The starting design is a 121-residue nanobody (VHH) set against its target, an SCP2 domain-containing protein from an Acidimicrobiaceae bacterium. All structures and binding effects described here are predicted by computation, and none is measured.

Starting design: QVQLQESGGGLVQAGGSLRLSCAASGRTDSIYAMGWFRQAPGTEREFVAAIIVINGRIYYADSVKGRFTISIDKAKNTVYLQMNSLKPEDTAVYYCAAVLFGSSGKLEMYWGQGTQVTVSS

Target: MVDFWSEEWFAAVNSSADVLPSIDGLSFSFDVEVSESANGKVRAHGQVTDGRLSAFTAGKFVPEVKGEKADVSFVGKAKRLMPIITGEQPALVAYMLGELKVEGEYQLVVDELVNRGDAVAFETFRADVASATSV

Predicted starting complex, target first:
């Protein structure tokens, strides 16, 4: 197990994504902002390439073109997002409660990943991340 | 746009049962998920149950697991909440909610007007 938001944790998350199936053409950038963490406000960003997570790492999204934003943004408080990772709180319920915000091209996440994706593979990915995570 | 109409609330003795219904009309082909929330006076709105329309995945709050059952009739665009073994603590206004795929890439939440459930001891 490794500390949440550590360099090793990001590596574990990226490695866990190997279980996800390929989804042709489903590629987008994303960022995450977590407030009220042990280190205050922290940020991460990454890439989904053909349905698989890659290059997930700490730091602000850095656009190639000034002013550009990541395709999808996720925002929430650490204590509200951690239950999603552990499986105690479904992401849908967190969204309906206002605890998880999803901004931008959300259809890439919902229509393509959820509707076209492999629900068993997503649960395996979540469980692997949860088992690697020390709070 | 989606309109949500709840029915089935009322007064019931502790240990009794009620079945709530929520019929959706309008842009129902855009509905991603439907669910039930409740709010008692002086409290925050609380999640009860939800179902994802396309795949039937179901979620329950811990406080209602084993007592409440959510189901959907997709042909009627109607979600149900079967509430068994009711307790006074279940007394609240129950709201139907729907999450839709909105235009321009935003998820949208819609709420019904609410139906009162009162469980007397």
């Amino acid at each position: 197990m490794v500390d949440f938001w550590s360099e090793e944790w990001f590596a574990a998350v990226n490695s866990s994504a190997d279980v996800l199936p390929s989804i042709d053409g489903l590629s987008f950038s994303f960022d995450v902002e977590v407030s009220e963490s042990a280190n205050g406000k922290v940020r991460a960003h990454g890439q989904v390439t053909d349905g698989r997570l890659s290059a997930f790492t700490a730091g602000k999204f850095v656009p190639e073109v000034k002013g550009e934003k990541a395709d999808v943004s996720f925002v929430g408080k650490a204590k509200r997002l951690m239950p999603i990772i552990t499986g105690e709180q479904p992401a849908l319920v967190a969204y309906m409660l206002g605890e998880l915000k999803v901004e931008g091209e959300y259809q890439l996440v919902v229509d393509e990943l959820v509707n076209r994706g492999d629900a068993v593979a997503f649960e395996t990915f979540r469980a692997d991340v949860a088992s690697a995570t020390s709070v | 746009q989606v309109q949500l109409q709840e029915s089935g609330g009322g007064l019931v003795q502790a240990g009794g049962s009620l079945r709530l219904s929520c019929a959706a009309s309008g842009r129902t082909d855009s509905i991603y998920a439907m669910g039930w929330f409740r709010q008692a006076p002086g409290t925050e709105r609380e999640f009860v149950a939800a179902i994802i329309v396309i795949n039937g995945r179901i979620y329950y709050a811990d406080s209602v697991k084993g007592r409440f059952t959510i189901s959907i009739d997709k042909a009627k665009n109607t979600v149900y909440l079967q509430m068994n073994s009711l307790k006074p603590e279940d007394t609240a206004v129950y709201y139907c909610a729907a999450v839709l795929f909105g235009s321009s890439g935003k998820l949208e939440m819609y709420w019904g007007q609410g139906t009162q459930v009162t469980v007397s001891s």

Residues are numbered sequentially along each chain, not by an antibody scheme. The binder sits on a largely helical, hydrophobic patch. Its Tyr32 and Ala33 in CDR1 and Ile52 and Tyr59 in CDR2 surround target Leu92, while framework Phe37 and Phe47 together cover target Val93, Met96 and Leu97. In CDR3, Val99 and Met109 rest on target Met96, and Phe101, Gly102 and Leu107 gather around target Tyr106. This design is the first lead.

## Trial 1: Ala33→Lys/Tyr59→Phe/Leu100→Phe

With one mutation in each CDR, Ala33→Lys/Tyr59→Phe/Leu100→Phe, predicted affinity is lower. In the current lead, Ala33 lies against target Leu92, Tyr59 covers target Pro90 and Leu92, and binder Leu100 has no consistent partner. The variant cannot be placed reliably on the target, so its contacts are unknown. A long, charged lysine beside a leucine is a plausible problem, but the three mutations are not tested separately.

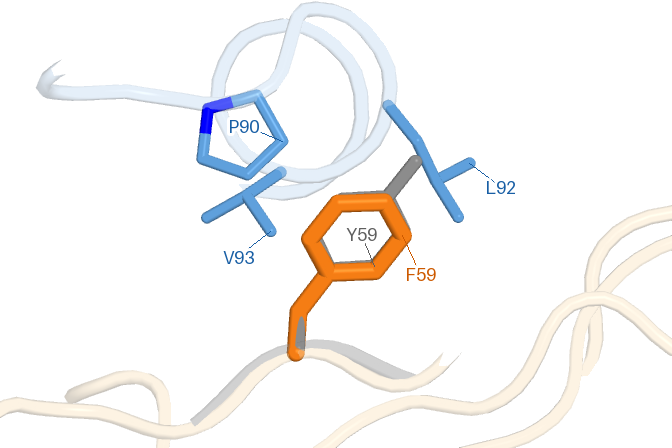
Tyr59→Phe, overlaid on the earlier pose near target Pro90, Leu92 and Val93, with the old side chain gray, the new one orange and target residues blue. Dashes in these pictures mark polar contacts in a single prediction; a bond that most other predictions lack is treated as absent in the text.

## Trial 2: Leu107→Asp

Leu107→Asp in CDR3 leaves predicted affinity about the same. The leucine lies against target Tyr95 and Tyr106, with a backbone hydrogen bond to Tyr95, whereas the aspartate holds no lasting contact. The binder shifts: its Tyr32 reaches target Tyr95 and hydrogen-bonds to the Val110 backbone, its Asn55 bonds to target Asn115, and its Phe101 leaves target Asp111. These gains may offset the losses. The mutation is not kept.

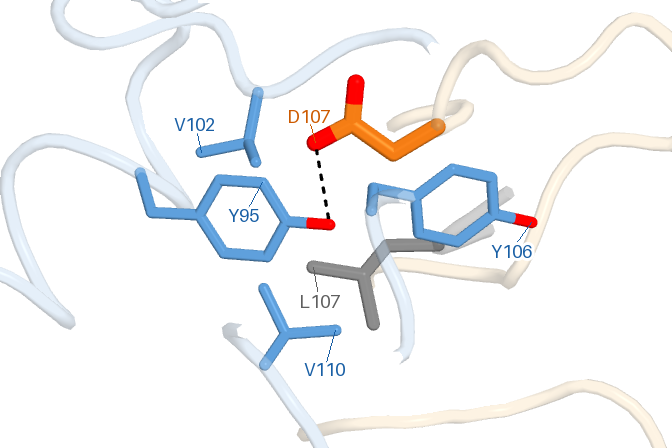
Leu107→Asp beside target Tyr95, Val102, Tyr106 and Val110.

## Trial 3: Ala33→Ser/Ala97→Tyr/Leu100→Pro

Predicted affinity is lower for Ala33→Ser/Ala97→Tyr/Leu100→Pro, and the current lead stands. Beforehand, binder Ala33 contacts target Leu92, and Ala97 at the base of CDR3 just grazes target Met96. No dependable arrangement emerges for the variant. Tyrosine could crowd the space near Met96, proline could distort CDR3, and serine adds polarity at a hydrophobic contact, so any of the three may contribute.

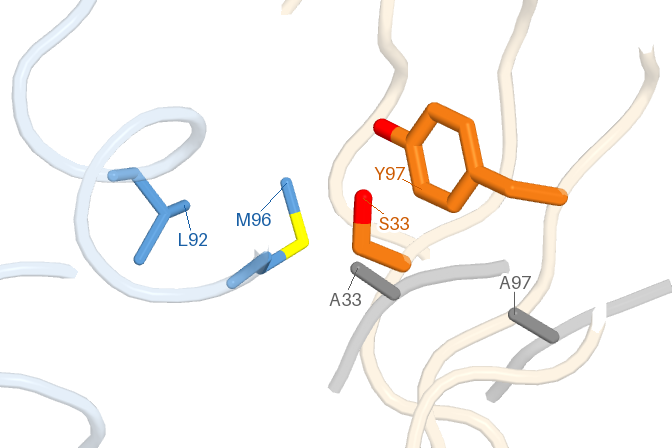
Ala33→Ser/Ala97→Tyr with target Leu92 and Met96.

## Trial 4: Met109→Tyr

The single CDR3 mutation Met109→Tyr gives lower predicted affinity and is dropped. The binder's methionine rests against target Met96, and with tyrosine there the model no longer settles on a binding position. A flexible chain can bend to fit its neighbours, so the likely reading is that a broad, rigid ring does not fit this spot.

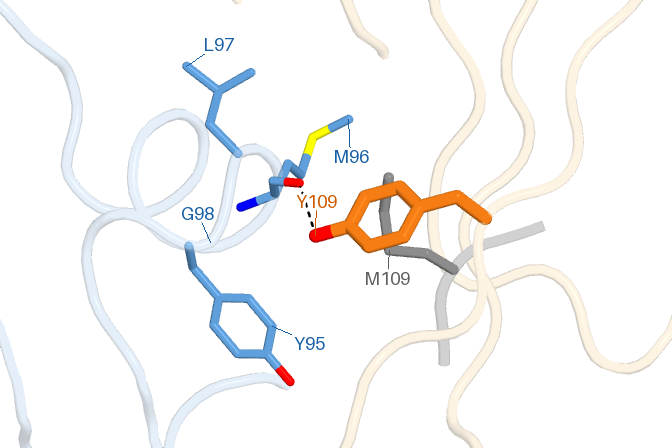
Met109→Tyr next to target Tyr95, Met96, Leu97 and Gly98.

## Trial 5: Ala97→Ser

After Ala97→Ser, predicted affinity is essentially unchanged. Both small side chains only brush target Met96, and the added hydroxyl finds no partner on the target. Binder Phe101 picks up a contact with target Gln107, with no evident benefit. The position appears to tolerate a little polarity, and the current lead keeps its alanine.

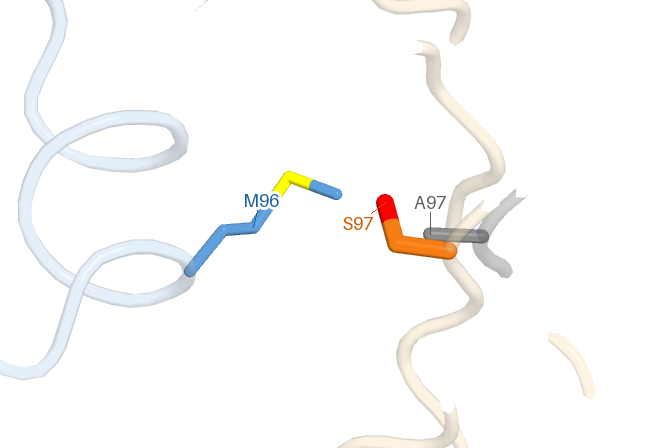
Ala97→Ser near target Met96.

## Trial 6: Tyr32→Phe

Predicted affinity is higher with Tyr32→Phe in CDR1, and this variant becomes the current lead. The ring keeps its contacts with target Leu92 and Val110 and now also reaches Val114, although binder Phe101 loses touch with target Asp111. The only chemical difference is the removal of a hydroxyl. Leucine and valine side chains offer that group no hydrogen bond, so a nonpolar ring probably settles among them more easily.

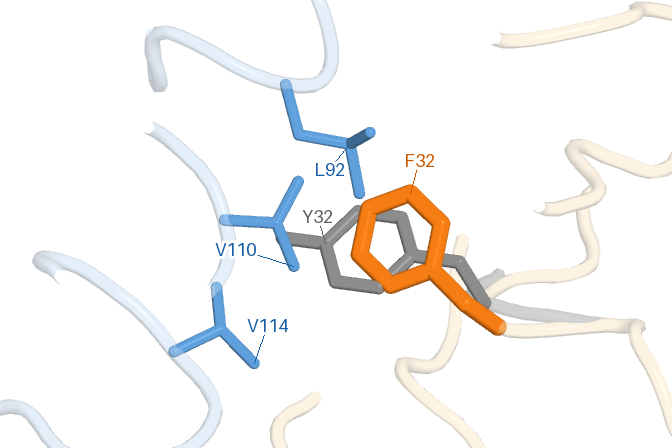
Tyr32→Phe among target Leu92, Val110 and Val114.

## Trial 7: Phe32→Trp/Ala33→Leu/Leu107→Ala

The combination Phe32→Trp/Ala33→Leu/Leu107→Ala makes predicted affinity much lower and is discarded. In the current lead, Phe32 and Ala33 both touch target Leu92, and Leu107 lies on target Tyr95 and Tyr106. The variant's placement is too uncertain to read contacts from. Enlarging two adjacent CDR1 residues may overfill the space around Leu92 while CDR3 loses packing, but this trial cannot assign the loss to any one mutation.

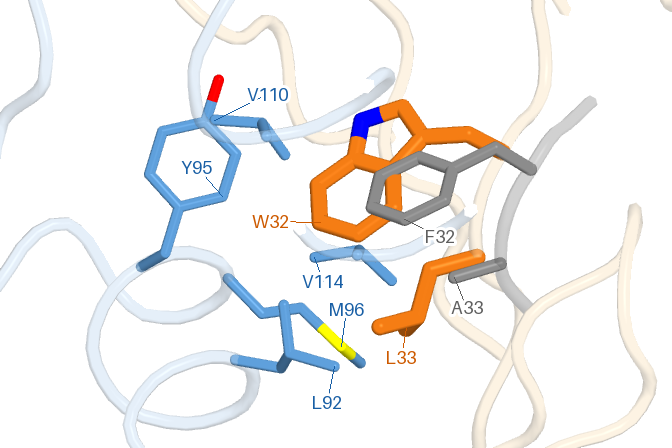
Phe32→Trp/Ala33→Leu with target Leu92, Tyr95, Met96, Val110 and Val114.

## Trial 8: Arg57→Tyr

Arg57→Tyr in CDR2 makes no appreciable difference to predicted affinity. The arginine only skims target Ala119, and the tyrosine has no regular contact at all. Trading a positive charge for an aromatic ring seems to matter little this far out on the rim. Arg57 stays.

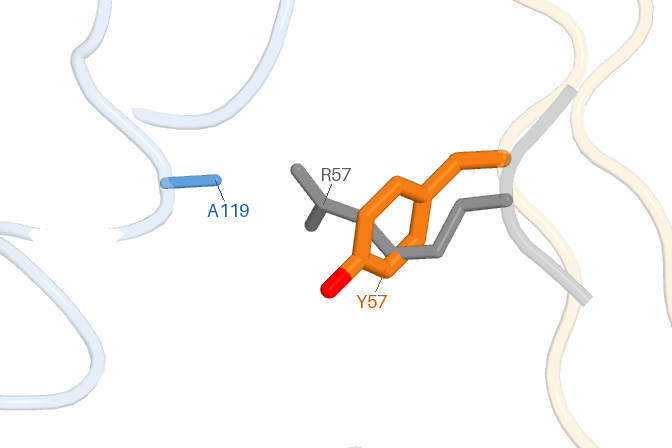
Arg57→Tyr near target Ala119.

## Trial 9: Leu107→Trp

With Leu107→Trp, predicted affinity is lower. Tryptophan retains the leucine's contacts with target Tyr95 and Tyr106 and adds Val110, and the binder backbone at positions 106 and 107 gains hydrogen bonds to target Tyr106. The interface looks richer, so the contacts do not explain the result. The larger ring may impose some strain on the loop. Leucine remains in the current lead.

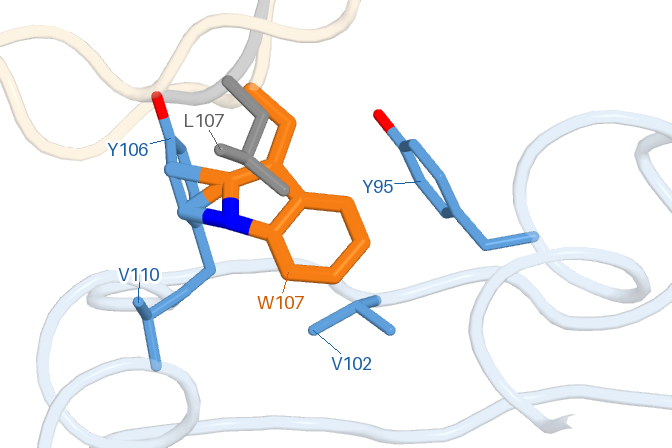
Leu107→Trp against target Tyr95, Val102, Tyr106 and Val110.

## Trial 10: Ile54→Arg/Gly102→Asp/Met109→Asn

Ile54→Arg/Gly102→Asp/Met109→Asn gives higher predicted affinity, and all three mutations are carried forward. In CDR2, Ile54 hardly reaches target Asn115, whereas Arg54 forms a salt bridge with target Asp111. In CDR3, Asn109 replaces methionine's packing on target Met96 with a hydrogen bond to that residue's backbone. Binder position 102 has no stable contact just before or after the change.

Elsewhere, binder Leu107 gains a backbone-to-backbone hydrogen bond with target Val102, and framework Phe37 and Trp111 gain contacts with target Val93 and Leu97, respectively. Binder Ile52 eases off target Leu92, and Leu107 off target Tyr106. The new polar pairings plausibly drive the gain, though no single mutation can be credited.

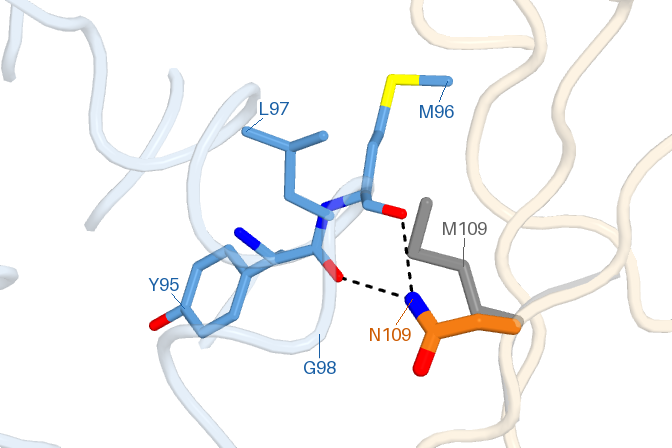
Met109→Asn, with the old binder overlaid on the new pose, beside target Tyr95, Met96, Leu97 and Gly98.

## Trial 11: Lys106→Pro

Predicted affinity is lower after Lys106→Pro in CDR3, so lysine is retained. The lysine lies along target Glu103, an oppositely charged neighbour, while proline only grazes target Tyr106. The backbone hydrogen bond between binder Gly105 and target Gly104 also disappears. New packing of binder Val99 on target Tyr95 and of Leu107 on target Tyr106 apparently does not compensate. Proline's constrained backbone may keep the loop from lining up with the target's strand.

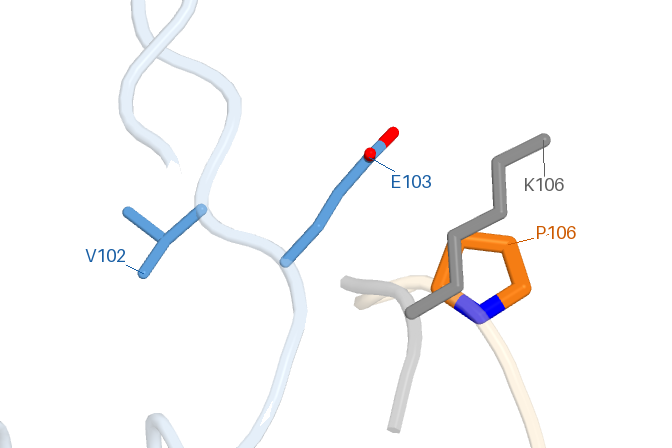
Lys106→Pro alongside target Val102 and Glu103.

## Trial 12: Ile52→Phe/Asp102→Val/Lys106→His

For Ile52→Phe/Asp102→Val/Lys106→His, predicted affinity is lower, and none of the mutations is kept. In CDR2, Phe52 sits more fully on target Leu92 than isoleucine does, while the new valine and histidine in CDR3 merely brush target Tyr106. Binder Val99 gains target Tyr95, but the lysine's contact with target Glu103 is gone, as is the backbone bond from Leu107 to target Val102. As in trial 11, replacing Lys106 coincides with less backbone pairing, although here the other mutations could share the responsibility.

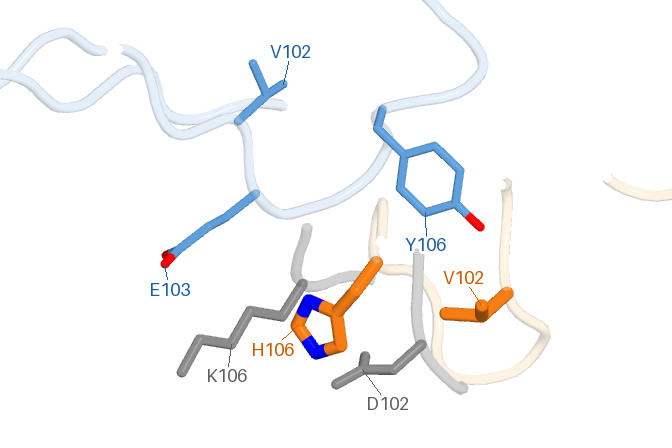
Lys106→His/Asp102→Val with target Val102, Glu103 and Tyr106.

## Trial 13: Phe32→Trp

Phe32→Trp on its own makes predicted affinity much higher, and the variant becomes the current lead. Phenylalanine contacts target Leu92 and Val110 in the preceding lead, and tryptophan keeps both while extending to Tyr95. Its larger double ring probably fills this hydrophobic site between helical residues more completely. The same mutation appears in trial 7, which suggests that the loss there comes from the accompanying mutations, their combination with tryptophan, or the earlier background.

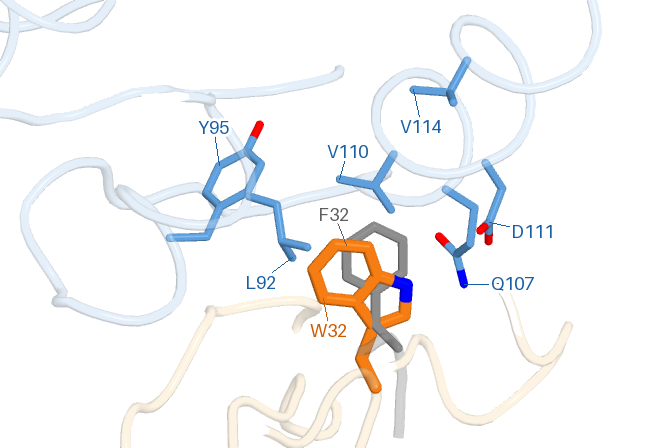
Phe32→Trp amid target Leu92, Tyr95, Gln107, Val110, Asp111 and Val114.

## Trial 14: Trp32→Tyr/Arg54→Ile/Arg57→Tyr

Predicted affinity is much lower with Trp32→Tyr/Arg54→Ile/Arg57→Tyr, and the current lead holds. Tyr32 keeps target Leu92 and Val110 and hydrogen-bonds to the Val110 backbone, but gives up Tyr95. Ile54 cannot form the salt bridge to target Asp111, and Tyr57 finds no partner. Binder Ala33 gains a contact with target Leu92. Since Arg57→Tyr is neutral in trial 8, the two reversions are the likelier causes, and trials 6 and 13 point particularly to position 32.

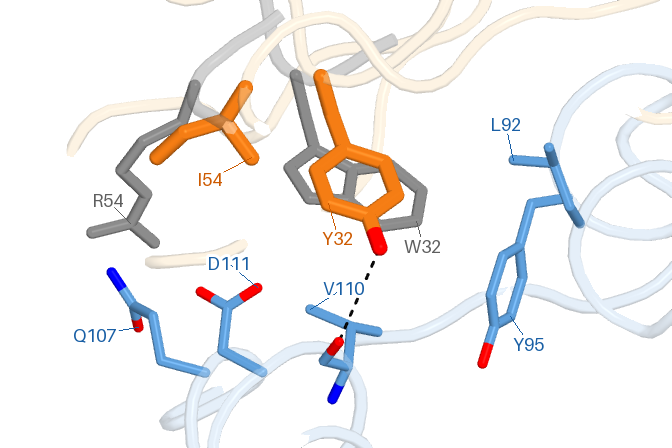
Trp32→Tyr/Arg54→Ile with target Leu92, Tyr95, Gln107, Val110 and Asp111.

## Trial 15: Ala50→Asp

Ala50→Asp in CDR2 results in much lower predicted affinity and is rejected. The alanine's methyl group sits against target Met96, in the middle of the hydrophobic patch. With aspartate, the model finds no trustworthy placement for the binder. Binding would probably force a larger, charged group out of water and into a space with nothing to balance its charge.

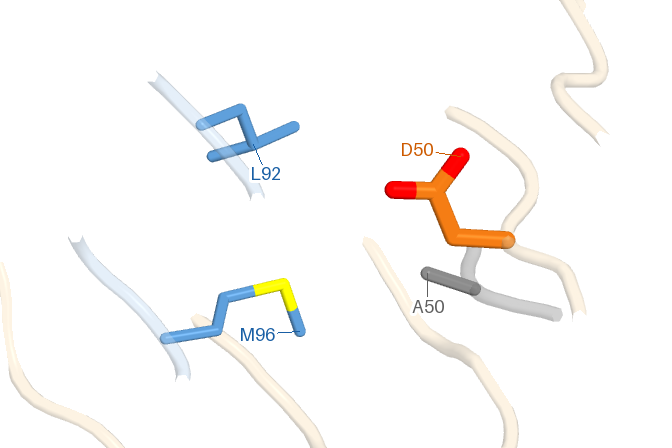
Ala50→Asp near target Leu92 and Met96.

## Trial 16: Lys106→Pro

Lys106→Pro, now made in the lead that carries Trp32, gives much lower predicted affinity and is not kept. The contact with target Glu103 again gives way to a glancing one with target Tyr106, and binder Gly105 again loses its backbone bond to target Gly104. Binder Ala50 also leaves target Met96, and Phe101 trades target Val102 for Gln107. Binder Val99 gains target Tyr95, and the Asp102 backbone bonds to target Tyr106. Losing the same pairing in two backgrounds supports the idea that CDR3's alignment along the strand matters.

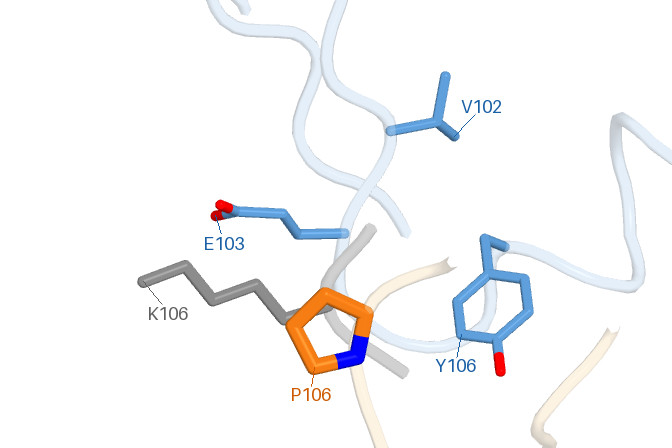
Lys106→Pro beside target Val102, Glu103 and Tyr106.

## The final design and what the target favors

The best design is the one from trial 13. It carries Tyr32→Trp/Ile54→Arg/Gly102→Asp/Met109→Asn relative to the start, and its predicted affinity is much higher, with a confidently modelled interface.

Final design: QVQLQESGGGLVQAGGSLRLSCAASGRTDSIWAMGWFRQAPGTEREFVAAIIVRNGRIYYADSVKGRFTISIDKAKNTVYLQMNSLKPEDTAVYYCAAVLFDSSGKLENYWGQGTQVTVSS

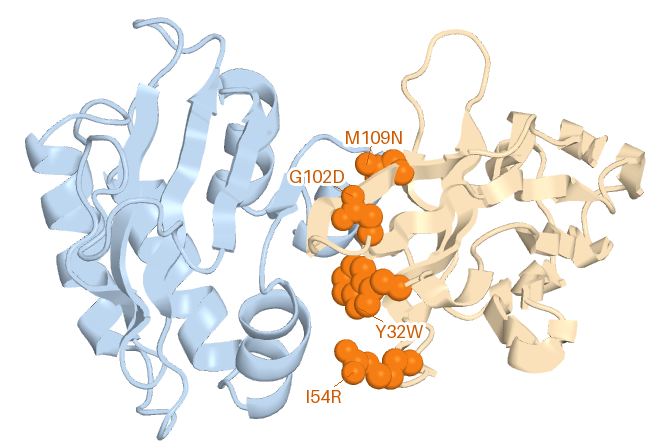
The whole final complex, with the target pale blue, the binder pale orange and side chains that differ from the start as orange spheres.

The predictions favor a hydrophobic centre over target Leu92, Val93, Tyr95, Met96 and Leu97. The clearest preference is at binder position 32, where a large, mostly nonpolar ring spans target Leu92, Tyr95 and Val110: tryptophan ranks above phenylalanine, and phenylalanine above tyrosine. Binder Phe37, Phe47, Tyr59 and Trp111 supply further aromatic surface, with Ala50, Ile52 and Val99 filling in and Phe101 covering target Val102 and Tyr106.

Around that centre, the predictions favor matched polar contacts. Binder Gly105 and Leu107 pair backbone to backbone with target Gly104 and Val102, and Lys106 between them lies on target Glu103. Binder Arg54 pairs with target Asp111, and Asn109 bonds to the backbone of target Tyr95 and Met96, though their benefit is seen only as a group with Asp102.

The changes to avoid are a negative charge at binder position 50, proline at 106, tryptophan at 107 and tyrosine at 109. Replacing Ala33 also calls for caution, although it is only tested in combinations. Extra contacts alone do not ensure higher predicted affinity, and the models favor filling the site at position 32 while keeping CDR3 aligned with the target's strand.